Editing a minibinder against an Actinoplanes TY-Chap domain protein

The target is a TY-Chap N-terminal domain-containing protein from Actinoplanes.

Target sequence: MSADGWDRLAAEIAGMVPSLADGDTLIVRARPYFVQMQQLPDHLQVEAIADEFLPEDRRLTARDRQHMVELGWRPPPEPELGDNWECPFPWPLSSADAARVGELFVRTLREVHGATDPAGLVRESFNALGGRG

Starting binder sequence: SLKEEFIEAAKNRKGLKKFRKKVAKKVQEGEVSDFDKEEVIKEARILFQTANVPLRKEILNIYTILSN

In silico complex, binder last:
């Protein structure tokens, strides 16, 4: 069940991202953690919560941070300012990149953030510019 | 007010990063009321519409931590 539900979530994200309009935003939360995306004019900006925004006892271990890098995340560029982990994707996306976005969301939430059930995730989506796609 | 601080900070990317760091610390310490969170969240939705790309990234990050 849980592995099957994670595969479905990855596929759902991979299926939606090729059609995103400028300003389209998705936030997926496994509290206190999140992974989010925002479609910008020339790239898809994908981010994950930085340690600065986590309770002390929920911050990533050194092994967790290594796992983030292995998944493809860039370490926060200005950690002293509280930047998130980043993984920008050039736009338009290839089908391989779309699949990779889906896997990145799911593997981060599941394998680093420790979410056990995709049904328990809280998802929020909107267009930041006020439009609809 | 926290909203007024946010609006002032939103004039440039660096200001927003400093604001986010300050607010994140206050949220962790329980020093931001639900009212203040909601005011800033509403203002973030307005500011997105006129912000340039670097600012849109920072505004989203503030939105997300306050709505968490």
């Amino acid at each position: 069940m849980s592995a099957d539900g994670w595969d479905r979530l990855a596929a759902e994200i991979a299926g939606m991202v090729p059609s995103l309009a400028d300003g389209d935003t998705l936030i997926v939360r496994a509290r206190p953690y999140f992974v989010q995306m925002q479609q910008l004019p020339d790239h898809l900006q994908v981010e994950a919560i930085a340690d600065e925004f986590l309770p002390e006892d929920r911050r990533l271990t050194a092994r967790d941070r290594q796992h983030m890098v292995e998944l493809g995340w860039r370490p926060p560029p200005e950690p002293e300012l509280g930047d998130n982990w980043e993984c920008p994707f050039p736009w338009p996306l290839s089908s391989a990149d779309a699949a990779r976005v889906g896997e990145l969301f799911v593997r981060t939430l599941r394998e680093v953030h420790g979410a056990t059930d995709p049904a328990g995730l809280v998802r929020e989506s909107f267009n930041a510019l006020g439009g609809r796609g | 007010s926290l909203k007024e601080e946010f609006i002032e900070a939103a004039k440039n990317r660096k200001g927003l990063k400093k604001f986010r760091k300050k607010v994140a610390k206050k949220v962790q310490e329980g020093e931001v009321s639900d009212f203040d969170k909601e005011e800033v969240i509403k203002e973030a939705r307005i500011l997105f519409q006129t912000a340039n790309v670097p600012l849109r990234k920072e505004i989203l990050n503030i939105y997300t931590i306050l709505s968490n």

All structures and effects on binding described here are computed with a model rather than measured.

Step 1 changes the binder's Arg45 to Ser, Arg56 to Thr and Ser67 to Gln, and the result is a large predicted loss. In helix 4, Arg56 forms a salt bridge with target Asp22 and lies against target Leu129, whereas Thr lacks the charge and only grazes the surface. Ser45, in helix 3, gives up the packing on target Phe126, and Gln67 loses a hydrogen bond to target Arg29. New salt bridges from binder Lys57 apparently cannot compensate. The starting design remains the running best.

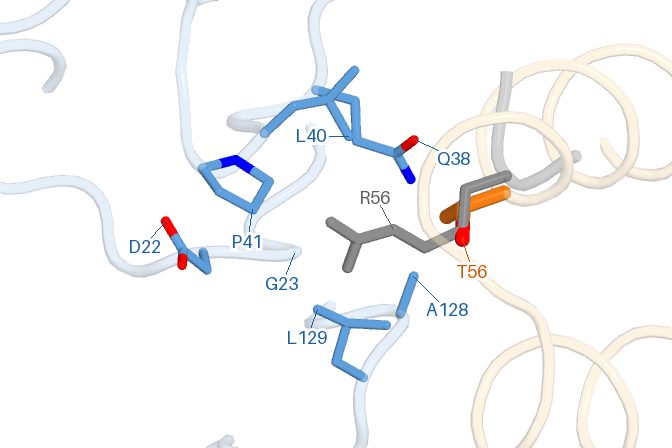
Binder Arg56 to Thr, with the old side chain in gray, the new one in orange, and target residues including Asp22, Gln38 and Leu129 in blue. Here and below, any dashes link polar atoms that lie close in one sampled model; the text goes by what most predictions agree on, which may be fewer bonds.

Step 2 changes Lys26 to Leu, Val53 to Ser and Lys57 to Pro, and the modelled interface improves. Binder position 26 has no lasting contact with the target in either form. Ser53 keeps the valine's contact with target Pro41 but leaves target Leu40, which binder Arg56 now touches. Pro57 rests on target Leu40 and Gln45 as the lysine did. Proline may stiffen the beginning of helix 4, though the contacts offer no clear explanation. All three edits are carried forward.

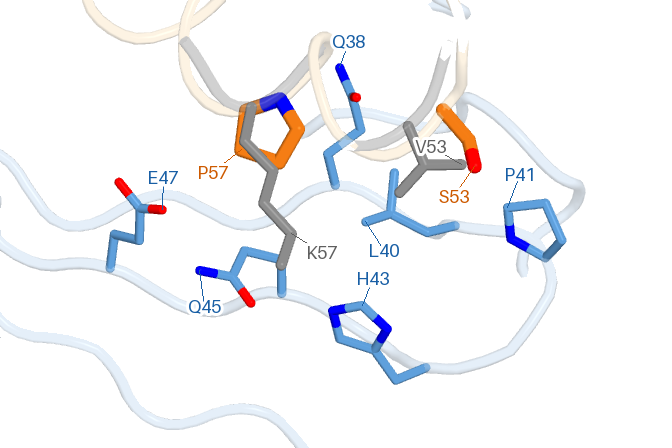
Binder Lys57 to Pro and Val53 to Ser, beside target Leu40, Pro41 and Gln45.

In step 3, Ala24 to Asn with Arg56 to Ala is predicted to be damaging. Asn24, in helix 2, sits against target Phe53 just as alanine does. Ala56 loses the salt bridge to target Asp22 and the packing on target Leu129, and binder Gln49 and Ser53 also lose their contacts. Removing the long, charged arginine seems the likelier cause, although it is not tested alone. Neither edit is kept.

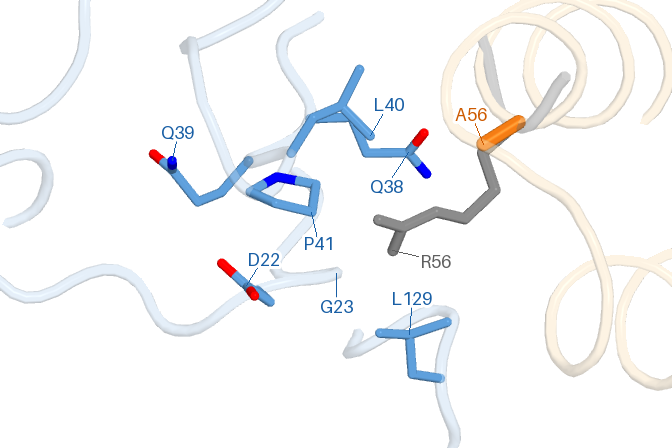
Binder Arg56 to Ala, with target Asp22, Leu40 and Leu129.

Step 4 pairs Lys17 to His with Phe48 to Met and gives a predicted gain. In helix 2, His17 stays on target Leu81 but gives up the lysine's salt bridges to target Glu78 and Asp83. In helix 3, Met48 covers target Phe126 and Ala128 as the phenylalanine did, while binder Leu60 regains contact with target Gln38. A flexible methionine may fit this nonpolar patch more comfortably, but the effects cannot be separated. Both edits join the running best.

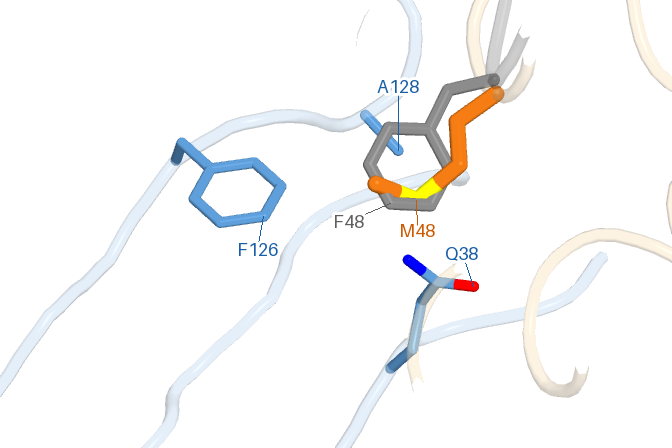
Binder Phe48 to Met, next to target Gln38, Phe126 and Ala128.

Step 5, Ala24 to Met with Arg45 to Tyr, is inferior by the score. Met24 reaches target Glu52 as well as Phe53, and Tyr45 keeps the packing on target Phe126, so lost contacts do not account for the result. Extra bulk at position 24 or a rigid ring at 45 could be a poorer fit. The running best is unchanged.

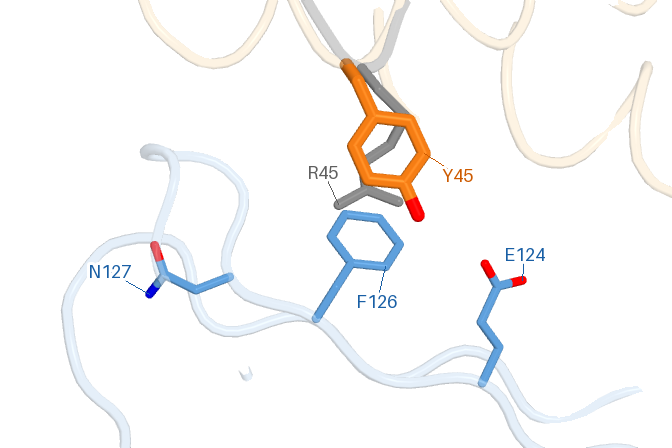
Binder Arg45 to Tyr, near target Glu124, Phe126 and Asn127.

Step 6 shortens two side chains in helix 2, Arg20 to Ala and Gln28 to Asn, and is predicted to be advantageous. Position 20 trades a salt bridge with target Asp83 and a hydrogen bond to the target's Leu81 backbone for packing on target Phe53. Asn28 leaves target Glu52 to hydrogen bond with the Phe53 backbone and touch target Pro55. Binder His17 now bonds to Asp83. The shorter side chains may together let the helix settle around Phe53, and both are retained.

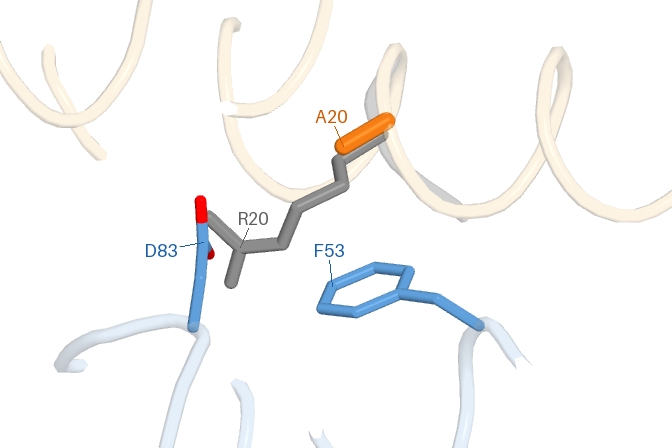
Binder Arg20 to Ala, with target Phe53 and Asp83 and the old binder superimposed on the new pose.

With Ala24 to Arg and Arg45 to Ser in step 7, the modelled interface deteriorates. Arg24 hydrogen bonds to the backbone of target Phe53, while binder Asn28 loses its own bond there and its contact with target Pro55. This suggests that the long side chain displaces its neighbour. Ser45 again falls short of target Phe126. Either edit could be responsible, and both are dropped.

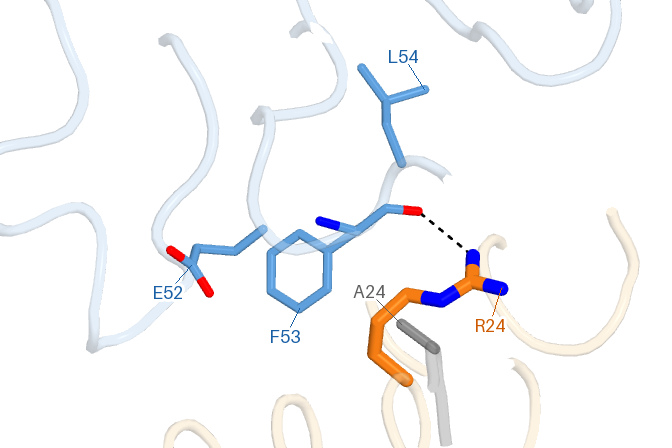
Binder Ala24 to Arg, alongside target Glu52, Phe53 and Leu54.

Step 8 changes Lys21 to Val and Gln49 to Lys, and the pair is predicted to be tolerated, with no clear change. Val21 only brushes target Glu52, against which the lysine was packed. Lys49 lies on target Leu129 as glutamine does, probably because both have a stretch of methylene groups to offer the leucine. The design from step 6 remains the running best.

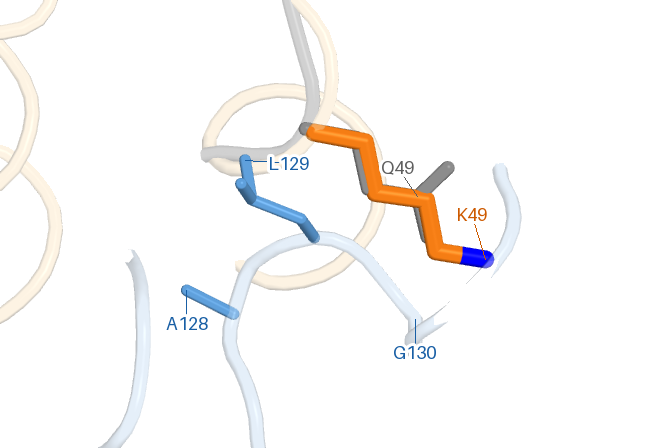
Binder Gln49 to Lys, with target Ala128, Leu129 and Gly130.

Step 9 combines Lys14 to Tyr, Asn61 to Asp and Tyr63 to Met, and is expected to hurt badly. In helix 4, Tyr63 rests on target Ile27, Glu124 and Phe126 and hydrogen bonds to Glu124. Methionine keeps none of this, and binder Arg45 and Met48 also come off Phe126. Asp61 still makes hydrogen bonds but puts a negative charge near target Glu47, while Tyr14 loses the contact with target Glu80. Both the missing ring and charge repulsion are plausible causes. The edits are discarded.

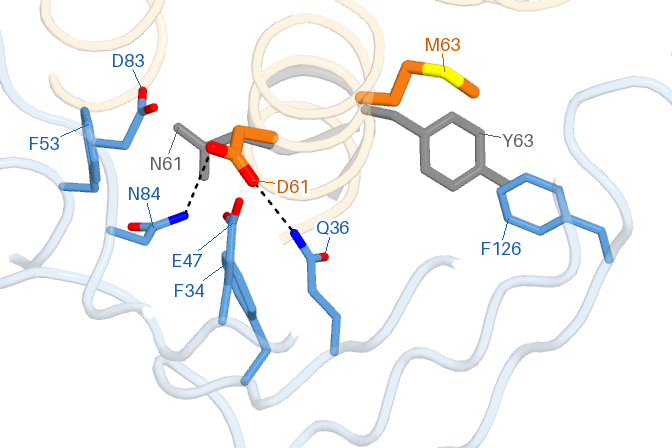
Binder Asn61 to Asp and Tyr63 to Met, among target Gln36, Glu47, Asn84 and Phe126.

In step 10, His17 to Lys, Glu58 to Tyr and Leu60 to Asn leave the prediction about level. Lys17 forms a salt bridge with target Asp83 in place of the histidine's hydrogen bonds. Tyr58 removes a negative charge near that same aspartate and hydrogen bonds to it. Asn60 exchanges packing on target Thr25, Gln36 and Gln38 for a hydrogen bond to Gln36. Gains and losses may cancel, or each may be small. None of these edits is carried forward.

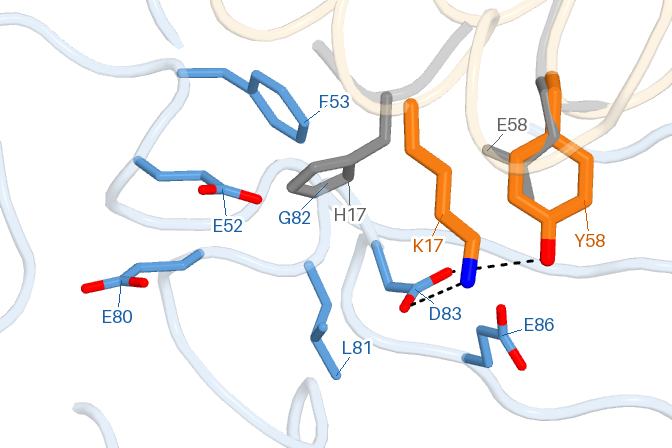
Binder His17 to Lys and Glu58 to Tyr, around target Leu81, Gly82 and Asp83.

Step 11 tries Gln49 to Lys with Ser67 to Gly, and is neither superior nor inferior by the score. Lys49 again keeps the contact with target Leu129. Ser67 by now only skims target Arg29, so there is probably little to lose in removing its side chain. The glycine backbone bonds to target Arg31, while binder Asn68 loses its bond to the backbone of target Pro32. The running best stands.

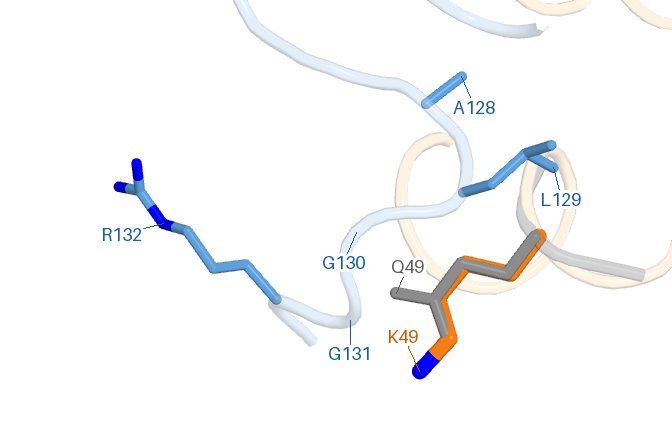
Binder Gln49 to Lys, beside the target stretch from Ala128 to Arg132.

Step 12 changes Gln49 to Phe, Leu60 to Ile and Asn61 to Arg, and the modelled interface deteriorates sharply. Phe49 stays on target Leu129, but Ile60 keeps only target Gln38 among the leucine's partners. Arg61 replaces the asparagine's hydrogen bonds to target Asp83 and Asn84 with salt bridges to target Glu47 and Asp83. Although those charges match, binder Arg45, Ser53 and Pro57 all lose contacts, so the bulky arginine or the branched isoleucine may shift how the binder sits. The edits are not kept.

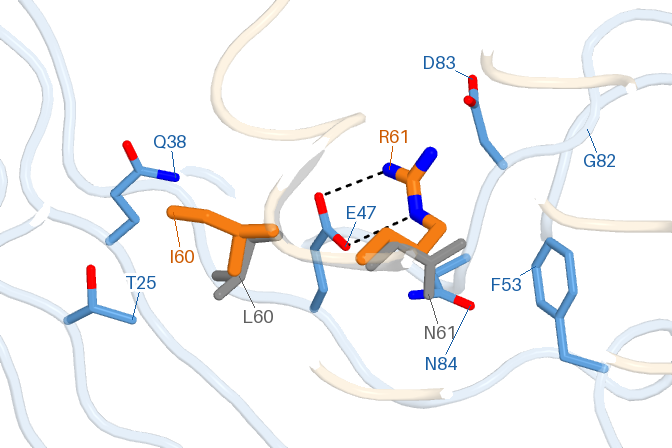
Binder Asn61 to Arg and Leu60 to Ile, with target Thr25, Gln38, Glu47 and Asp83.

For step 13, Gln49 to Lys with Ile65 to Leu, the predicted effect is neutral. Lys49 touches target Leu129 and Gly130, and Leu65, late in helix 4, meets target Phe53 as isoleucine does. That aromatic ring seems to accept either aliphatic shape. The running best stays as it is.

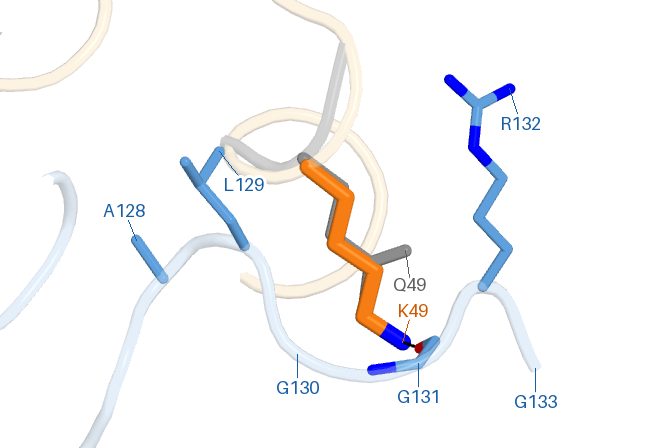
Binder Gln49 to Lys, along the target stretch from Ala128 to Gly133.

Step 14 brings together Ala20 to Gln, Arg56 to Trp and Tyr63 to Trp, for a large predicted loss. Gln20 still touches target Phe53. Trp56 spreads over target residues including Gln38, Leu40 and Leu129, but loses the salt bridge to target Asp22 and a hydrogen bond to the backbone of target Gln39. Trp63 keeps the tyrosine's packing partners without its hydrogen bond to target Glu124. Aromatic surface appears to be a poor substitute for these polar interactions, though crowding may contribute too. All three edits are set aside.

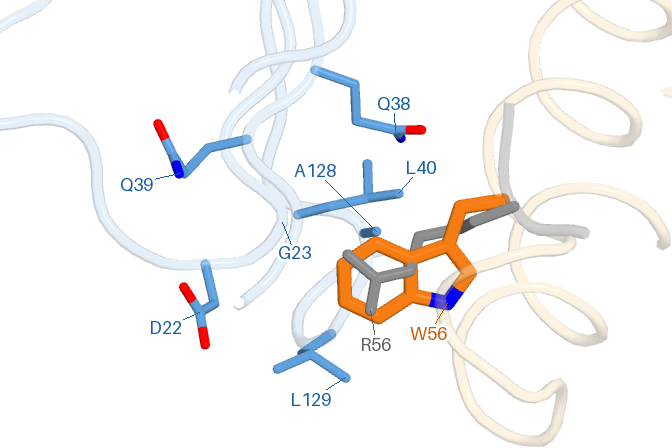
Binder Arg56 to Trp, among target Asp22, Gln38, Gln39, Leu40 and Leu129.

In step 15, Arg45 to Lys with Leu60 to Glu is expected to hurt. Lys45 keeps the positive charge but loses the packing on target Phe126, hinting that charge alone is not enough there. Glu60 touches target Thr25 and hydrogen bonds to target Gln36, but leaves target Gln38, and placing a carboxylate in the leucine's site may carry a desolvation cost. Neither edit is adopted.

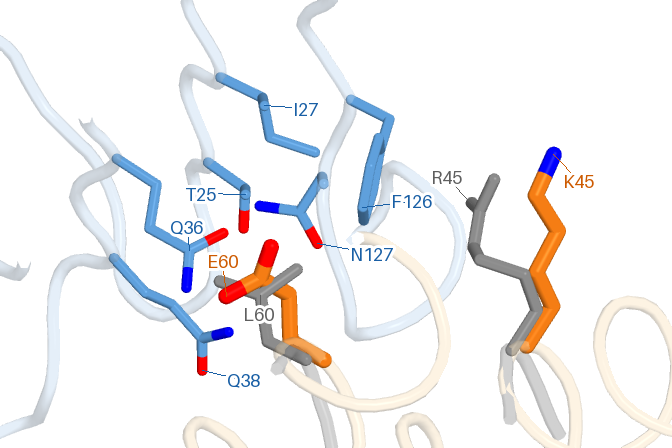
Binder Leu60 to Glu and Arg45 to Lys, near target Thr25, Gln36, Gln38 and Phe126.

Step 16, Lys14 to Arg with Arg45 to Leu, is predicted to be tolerated, coming out about even with the running best. Arg14 loses the contact with target Glu80 at no evident cost. Leu45 keeps the packing on target Phe126, which suggests that this position can do without a charge. The running best is not replaced.

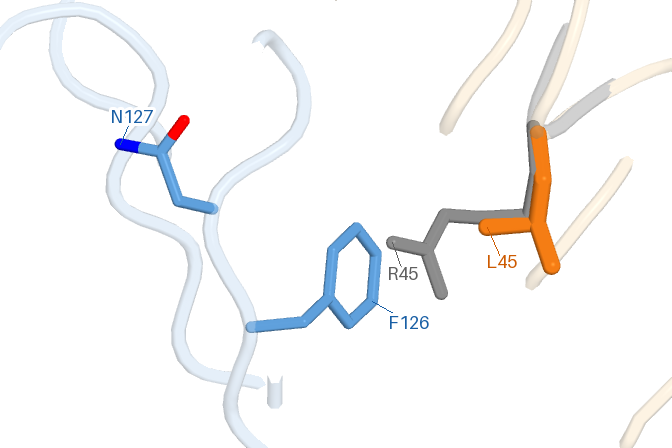
Binder Arg45 to Leu, next to target Phe126 and Asn127.

The overall best is the design from step 6, which is far superior to the start by the score and has a confidently predicted interface. It carries Lys17 to His, Arg20 to Ala, Lys26 to Leu, Gln28 to Asn, Phe48 to Met, Val53 to Ser and Lys57 to Pro.

Final binder sequence: SLKEEFIEAAKNRKGLHKFAKKVAKLVNEGEVSDFDKEEVIKEARILMQTANSPLRPEILNIYTILSN

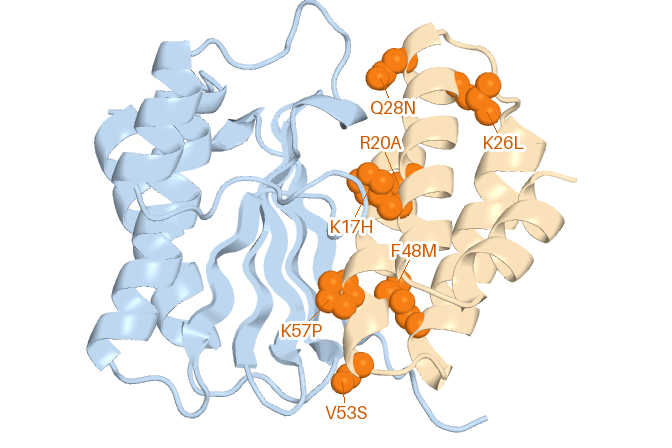
The whole final complex, with the target in pale blue, the binder in pale orange and the side chains that differ from the start as orange spheres.

The predictions favor a binder whose helix 4 combines packing on the target's strands with well-placed polar groups. That means Arg56 to pair with target Asp22, a small neutral Asn61 to bond with target Asp83 and Asn84, and Tyr63 to cover target Ile27 and Phe126 while bonding to target Glu124. Every step that replaces one of these is a predicted loss, although each also includes other edits. Binder Leu60 and the unedited Thr64 pack around target Gln36. Asn at 60 is tolerated in one combination, while Ile and Glu appear only in losing ones.

Around target Phe53, the favored binder has alanines at 20 and 24, Asn28 to bond to the backbone, and Ile or Leu at 65. Target Phe126 is best met by Met48 together with Arg or Leu at 45. Binder His17, Ser53 and Pro57 belong to advantageous combinations, though their separate contributions are unknown, and there appears to be latitude at positions 14, 21, 49 and 67. The predictions argue against enlarging Ala24, putting Ser, Lys or Tyr at 45, placing either charge at 61, and trading the polar contacts of Arg56 and Tyr63 for aromatic bulk.